# Exploring a minibinder for 6-carboxy-5,6,7,8-tetrahydropterin synthase

The target, 6-carboxy-5,6,7,8-tetrahydropterin synthase from Alphaproteobacteria: MFEQSYTFHFEAAHELGANVEDKPDHPYGHIHGHSFEVTVTLAAEDVGETGWVMDFAALKEECARVHARLDHRFLNTIEGLERPTLENIARYIHAVLSQSITDLYAVEVARPSLKERVKFCPVPGR

The starting minibinder, 71 residues long: GSSLKVDKDAGYLLAFYSEYNGEYDTSASAFPLEQEVTEEEVREGLENMGLSEEVQEELFPEIMAKLEELQ

In silico complex, binder last:
């Protein structure tokens, strides 16, 4: 069994005020920006005659399209990211990449400067 | 470094400030383009980014000029 991973980053602004409406002094109640680190993992039991799970160049190209959607954006205004928690960002990225990647196992989204990370491993076949 | 980005789909001007020390440490604020944004609101946005006064004074006139250009 093989796991193949690729990591990229993007920078964006977001706000989680809707999650903390009853806590006016909560640090998430203001617009914030972060550098987000994304790790995409594919899994395969074995490799075919190519010898790889996926061509890394093709994987990077798919990830570049995700990067272009998210980088230097205010995430809350992107359809599907109205509540841009790490969990929802990971789910969104997984949904976009799954349109073109069939062996997608997991998406991780982190804020490394804050030492925070979420891993989304959806149920197979979804 | 600092950068200003227009998010046209969202209707916002985004101000980013990043430092690199083994990994990127980024802060940002966003200002709506379809509303009047006061000087106080810009200064509050910069203050919420946690920037030094020196960096805030460098960014403030750039943000004000860009908002005036776009509104």
């Amino acid at each position: 069994m093989f796991e193949q991973s690729y990591t990229f980053h993007f920078e964006a602004a977001h706000e989680l005020g809707a999650n903390v409406e009853d806590k006016p002094d909560h640090p998430y109640g203001h617009i914030h920006g972060h550098s987000f680190e994304v790790t995409v993992t594919l899994a395969a039991e074995d490799v075919g005659e190519t010898g790889w799970v996926m061509d890394f160049a093709a994987l990077k190209e798919e990830c570049a399209r995700v990067h272009a959607r998210l980088d230097h954006r205010f995430l809350n205004t992107i359809e599907g990211l109205e509540r841009p928690t790490l969990e929802n960002i990971a789910r969104y990225i997984h949904a976009v990449l799954s349109q073109s990647i069939t062996d997608l196992y997991a998406v991780e989204v982190a804020r490394p400067s804050l030492k925070e990370r979420v891993k989304f491993c959806p149920v197979p076949g979804r | 470094g600092s950068s200003l980005k227009v998010d046209k789909d969202a209707g916002y001007l985004l101000a980013f400030y990043s430092e690199y020390n083994g990994e990127y440490d980024t802060s940002a604020s966003a200002f709506p383009l379809e509303q009047e944004v006061t000087e106080e609101e810009v200064r509050e946005g910069l203050e919420n980014m946690g920037l030094s006064e020196e960096v805030q004074e460098e960014l403030f006139p750039e943000i004000m000029a860009k908002l005036e250009e776009l509104q």

The site spans target strands carrying Glu11, Ala12, Ala13 and Ile31 to Ser35, a loop carrying His72, Arg73 and Phe74, and the helical residues Thr77, Pro112 and Ser113. The binder meets it with three strands and their connecting loops.

All structures and binding effects here are computed, not measured. Each variant makes one edit to the current lead, the best design so far, and is compared with it.

## 1. L14Q

Should I prioritize L14Q when choosing which binders to make?

Result: No; predicted binding falls sharply. Leu14, on the binder's second strand, rests against target Arg73 and Phe74. With glutamine, the binder has no reliable modelled placement, probably because a polar amide is a poor replacement for hydrocarbon beside an aromatic ring.

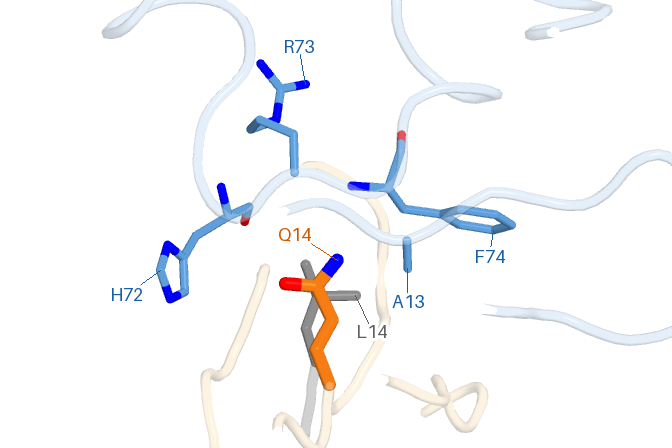
L14Q near target Ala13, His72, Arg73 and Phe74, with the old side chain gray, the new one orange and target residues blue. Here and below, any dashes link polar atoms that lie close in one sampled model; only those that persist from model to model count as bonds in the text.

## 2. E23M

Does E23M affect how the binder binds the target?

Result: It doesn't appear to; predicted binding is about the same. The binder's loop residue Glu23 touches target Pro112, and methionine reaches Ser113 too. The added contact brings no clear benefit, so the starting design remains the current lead.

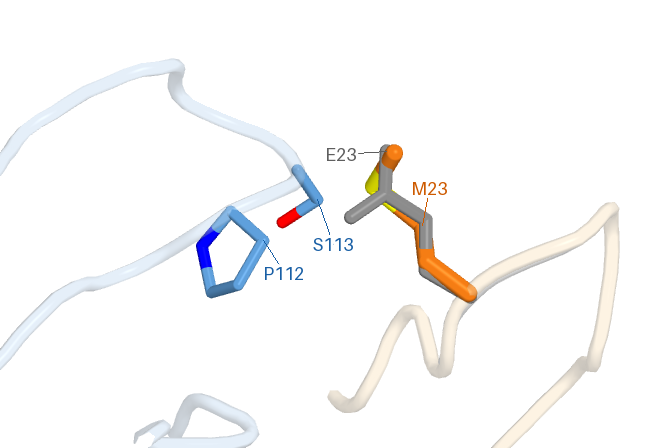
E23M beside target Pro112 and Ser113.

## 3. V55I

What does V55I do to complex formation?

Result: It is predicted to leave complex formation essentially unaffected. Position 55 lies in the binder's second helix, where neither valine nor the slightly larger isoleucine makes lasting contact with the target. Valine stays.

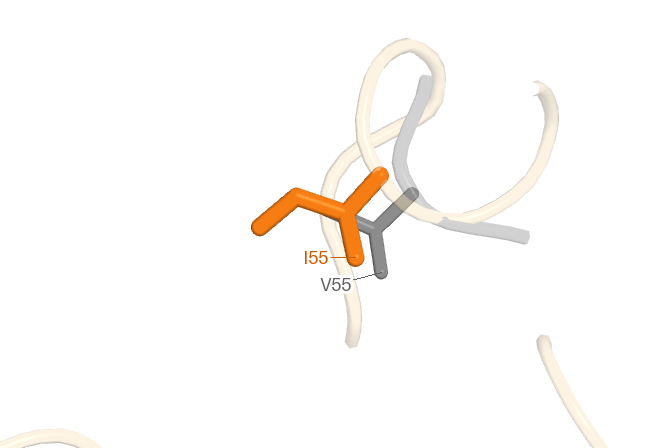
V55I, with no target residue close enough to draw.

## 4. S18T

Is the S18T variant predicted to bind the target more strongly?

Result: Yes, predicted binding is far stronger, and this becomes the current lead. Ser18, on the binder's second strand, hydrogen-bonds to target Glu11, whereas threonine only grazes Glu11 and Ser35. Elsewhere, binder Tyr12 gains contact with target Ile31, binder Phe16 reaches target Ala13, and binder Asp25 hydrogen-bonds to target Ser113. Threonine branches at its beta carbon, a shape that suits strands, so it may steady the sheet and seat these residues better.

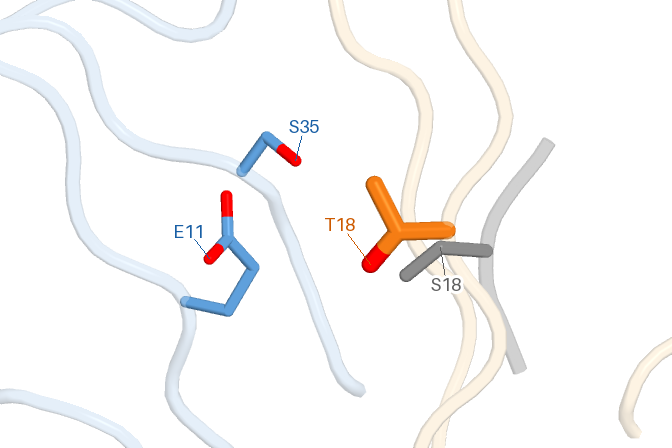
S18T beside target Glu11 and Ser35.

## 5. F16V

True or false: relative to the current lead, F16V would favor binding?

Result: False; it is predicted to disfavor binding strongly. Phe16, on the binder's second strand, spans target Glu11, Ala12, Ala13 and His72. Valine keeps only His72 and seems too small for the space. Despite some new contacts elsewhere, binder Asp7 and Ala10 lose their links to target Phe74, and binder Asp9 loses a salt bridge to target Arg73.

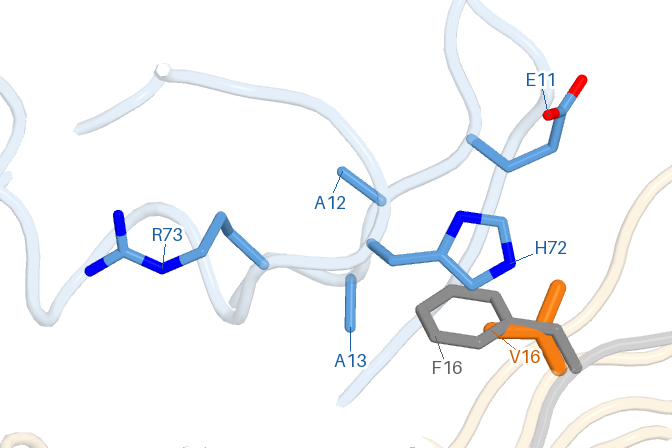
F16V among target Glu11, Ala12, Ala13, His72 and Arg73.

## 6. F16Q

Weaker or stronger: the binder with F16Q?

Result: Much weaker, by prediction. Glutamine reaches target Glu11 and His72 but misses both alanines, and the same links to target Arg73 and Phe74 disappear. A flexible polar chain probably covers these small nonpolar residues less well than a ring does.

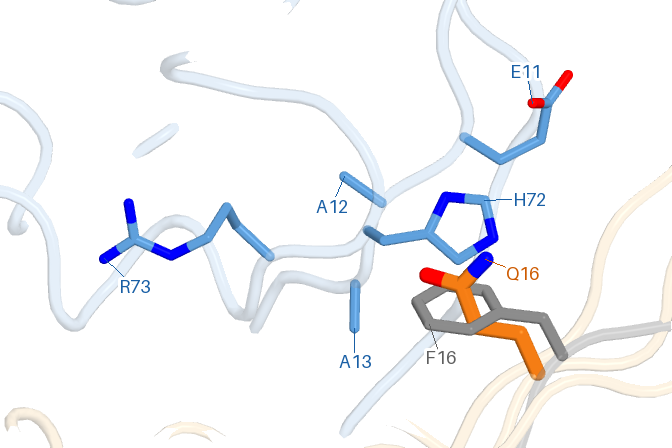
F16Q with target Glu11 to Ala13, His72 and Arg73.

## 7. F16M

Does F16M deserve priority among the binders to make?

Result: No, deprioritize it; computed binding falls steeply. Methionine retains target Glu11, Ala12 and His72, yet loses Ala13, and the binder again gives up those links to Arg73 and Phe74. Hydrophobicity alone seems insufficient, which suggests that phenylalanine's broad, rigid shape matters.

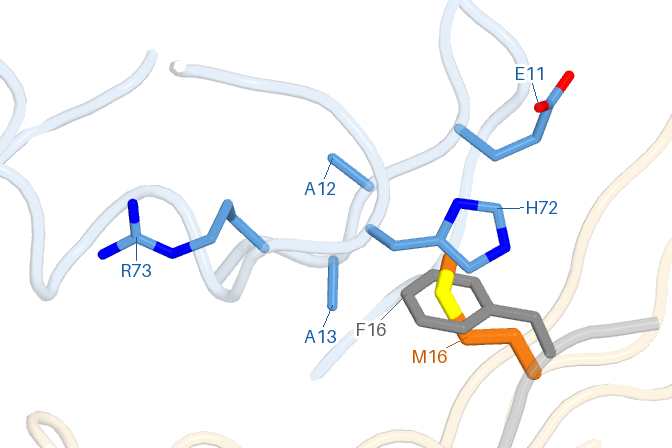
F16M near target Glu11 to Ala13, His72 and Arg73.

## 8. Y12R

Can you tell me whether Y12R affects binding?

Result: It doesn't appear to in the predictions. Tyr12, on the binder's second strand, touches target Ile31 and Phe74. Arginine keeps only Phe74, and binder Ser3 loses a hydrogen bond to target His72. Arginine's long side chain may stand in adequately for the ring, but the current lead keeps tyrosine.

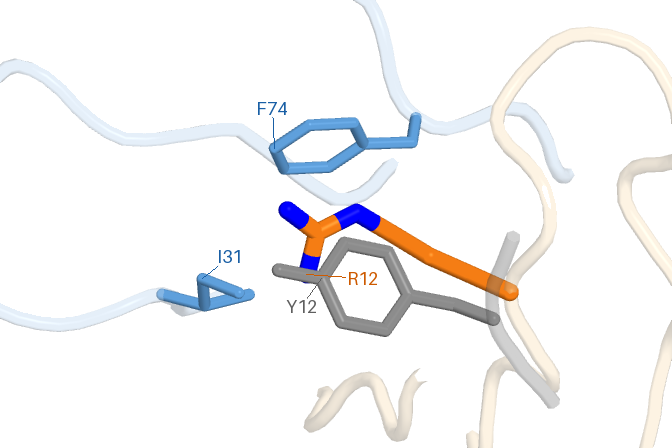
Y12R beside target Ile31 and Phe74.

## 9. F16R

What outcome would you predict for complex formation with F16R?

Result: Complex formation is predicted to be strongly disfavored. No dependable bound arrangement emerges once arginine replaces the ring lying across target Glu11 to Ala13 and His72. Although Glu11 offers an opposite charge, burying arginine against the alanines probably costs too much.

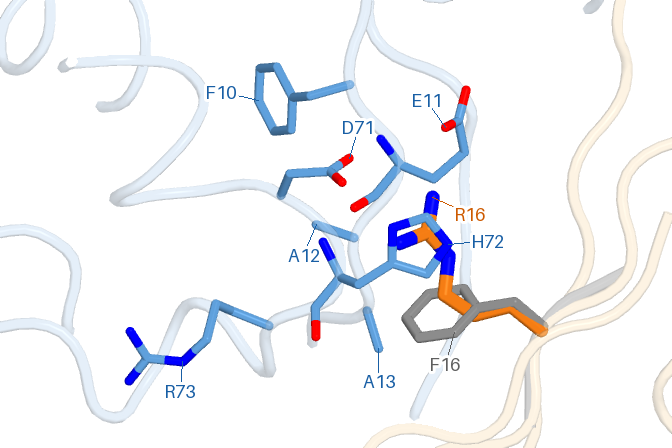
F16R, overlaid on the earlier design's pose, near target Phe10 to Ala13 and Asp71 to Arg73.

## 10. G11D

Is the G11D variant expected to bind more strongly?

Result: No, it is predicted to bind more weakly. Neither residue at this binder loop position steadily touches the target, but its neighbors suffer: Ala10 loses target Phe74, and Tyr12 loses target Ile31. Glycine may permit a backbone turn that aspartate adopts less easily.

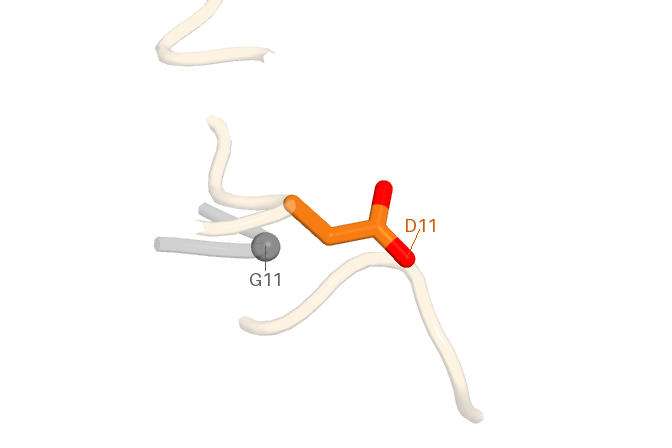
G11D, with no target residue near enough to show.

## 11. D7L

True or false: D7L would favor binding compared with the current lead?

Result: True; predicted binding improves, and D7L joins S18T in the current lead. Asp7, on the binder's first strand, forms a salt bridge with target Arg73 and a hydrogen bond to the Phe74 backbone. Leucine instead lies against target His72, while binder Asp9 takes over the backbone bond and settles against Arg73. Binder Tyr12 trades target Ile31 for Thr77, and some other contacts lapse. The benefit plausibly comes from adding nonpolar contact while a neighbor does the polar work.

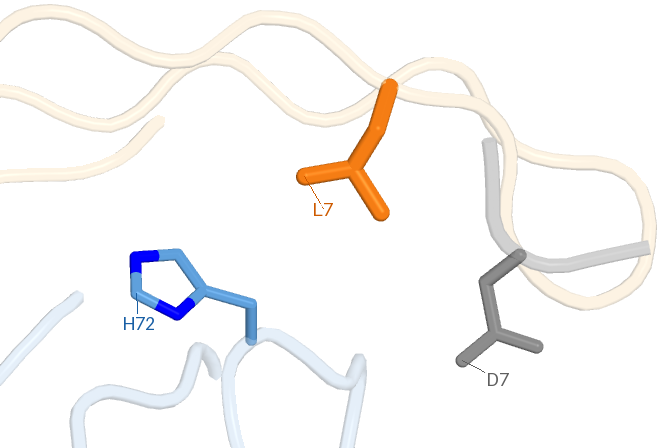
D7L beside target His72, with the old binder overlaid on the new pose.

## 12. E23V

Is binding weaker or stronger with E23V?

Result: Stronger, by prediction, so the current lead takes on E23V. In this binder loop, glutamate touches target Pro112, while valine touches both Pro112 and Ser113. Methionine reaches the same pair without benefit, so contacts alone don't explain the gain. Valine's compact shape may help, though the two edits are made on different leads.

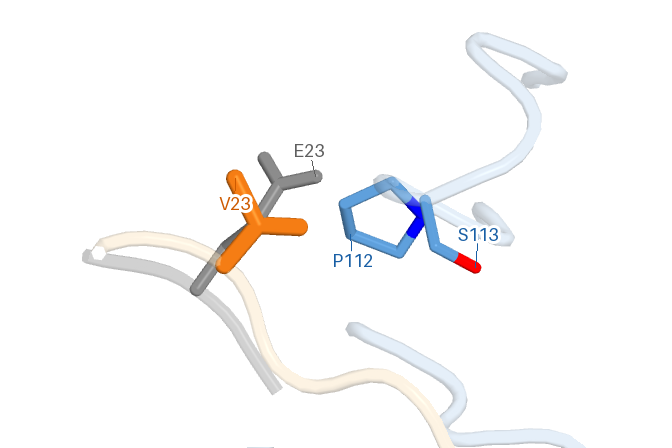
E23V next to target Pro112 and Ser113.

## 13. F31I

Should I prioritize a binder carrying F31I?

Result: No; predicted binding falls. Phe31, on the binder's third strand, just brushes target Tyr28. Isoleucine makes no lasting target contact, and binder Leu7 loses target His72. The ring may help position the binder's sheet, beyond its small direct contribution.

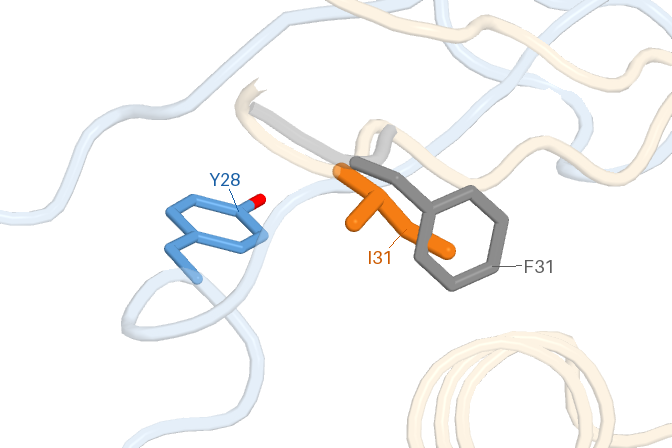
F31I near target Tyr28.

## 14. D9Y

Does D9Y change how the binder binds?

Result: It seems to: modelled binding weakens. Asp9, on the binder's first strand, pairs with the charge of target Arg73 and hydrogen-bonds to the Phe74 backbone. Tyrosine touches both residues and hydrogen-bonds to target Thr77, but forfeits the original polar links, and binder Thr18 loses target Glu11. Broader contact apparently cannot replace a well-placed carboxylate.

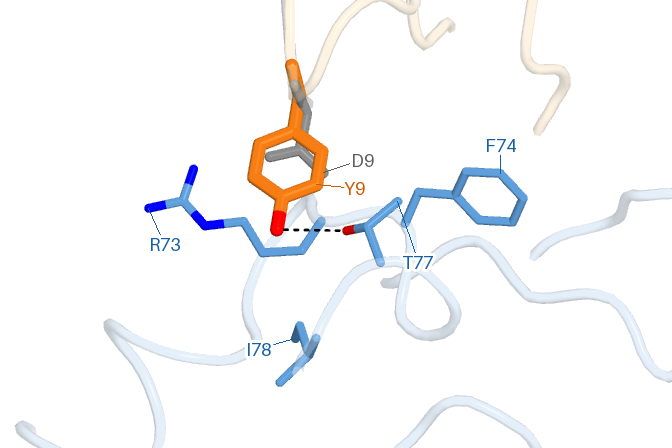
D9Y among target Arg73, Phe74, Thr77 and Ile78.

## 15. A30S

How is complex formation expected to respond to A30S?

Result: It is predicted to be heavily disfavored. Ala30, on the binder's third strand, sits against target Ile31, and with serine the binder cannot be placed with confidence. The added hydroxyl may have to shed water in a snug, nonpolar spot without gaining a hydrogen-bond partner.

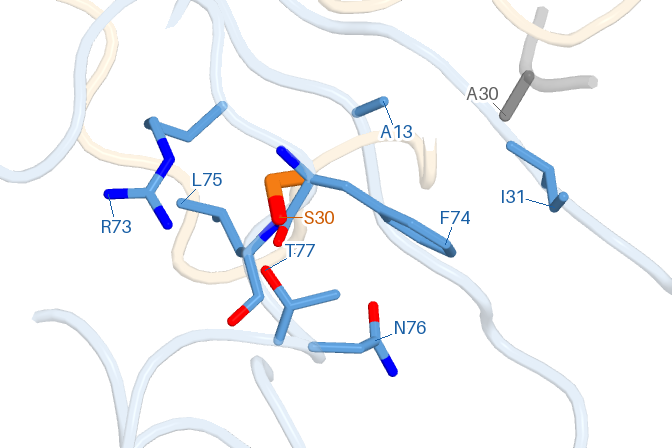
A30S, overlaid on the earlier design's pose, near target Ala13, Ile31 and Arg73 to Thr77.

## 16. F16D

Is the F16D variant predicted to bind more tightly?

Result: No, its computed binding is far weaker. In the current lead, binder Phe16 covers target Ala12, Ala13 and His72, while aspartate yields no convincing complex. It probably leaves that surface poorly filled and brings a negative charge close to target Glu11.

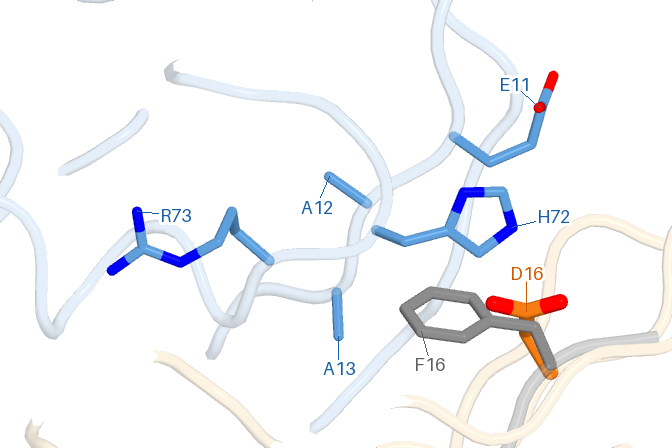
F16D, overlaid on the earlier design's pose, with target Glu11 to Ala13, His72 and Arg73.

## 17. L14N

True or false: relative to the current lead, L14N would favor binding?

Result: False; predicted binding drops greatly. Binder Leu14 nestles against target Arg73 and Phe74, whereas asparagine leaves the binder's placement uncertain. As with glutamine, the likely cause is a polar amide where nonpolar contact is needed.

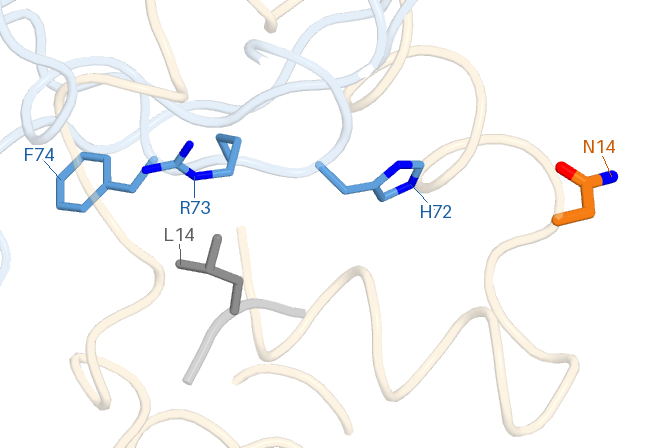
L14N, overlaid on the earlier design's pose, beside target His72, Arg73 and Phe74.

## What does this target want from a binder?

The best design overall carries S18T, D7L and E23V: GSSLKVLKDAGYLLAFYTEYNGVYDTSASAFPLEQEVTEEEVREGLENMGLSEEVQEELFPEIMAKLEELQ

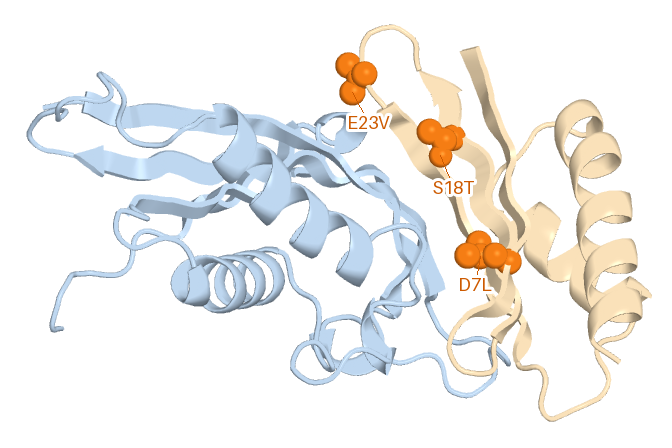
The whole final complex, with the target pale blue, the binder pale orange and side chains that differ from the start as orange spheres.

This design has a confidently modelled interface and is predicted to bind far better than the start.

The predictions favor a nonpolar center on the binder: Leu14 against target Arg73 and Phe74, the Phe16 ring across target Ala12, Ala13 and His72, and little Ala30 against target Ile31. Around it, they favor beta-branched residues at binder positions 18 (threonine) and 23 (valine), Leu7 against target His72, and Asp9 to pair with target Arg73 and the Phe74 backbone. Binder positions 12 and 55 each tolerate the one replacement tried.

The predictions argue against polar side chains at binder positions 14 and 30, and against exchanging the Phe16 ring for an aliphatic, polar or charged group. They also favor keeping binder Gly11 and Phe31, which make little or no target contact but may position the residues that do.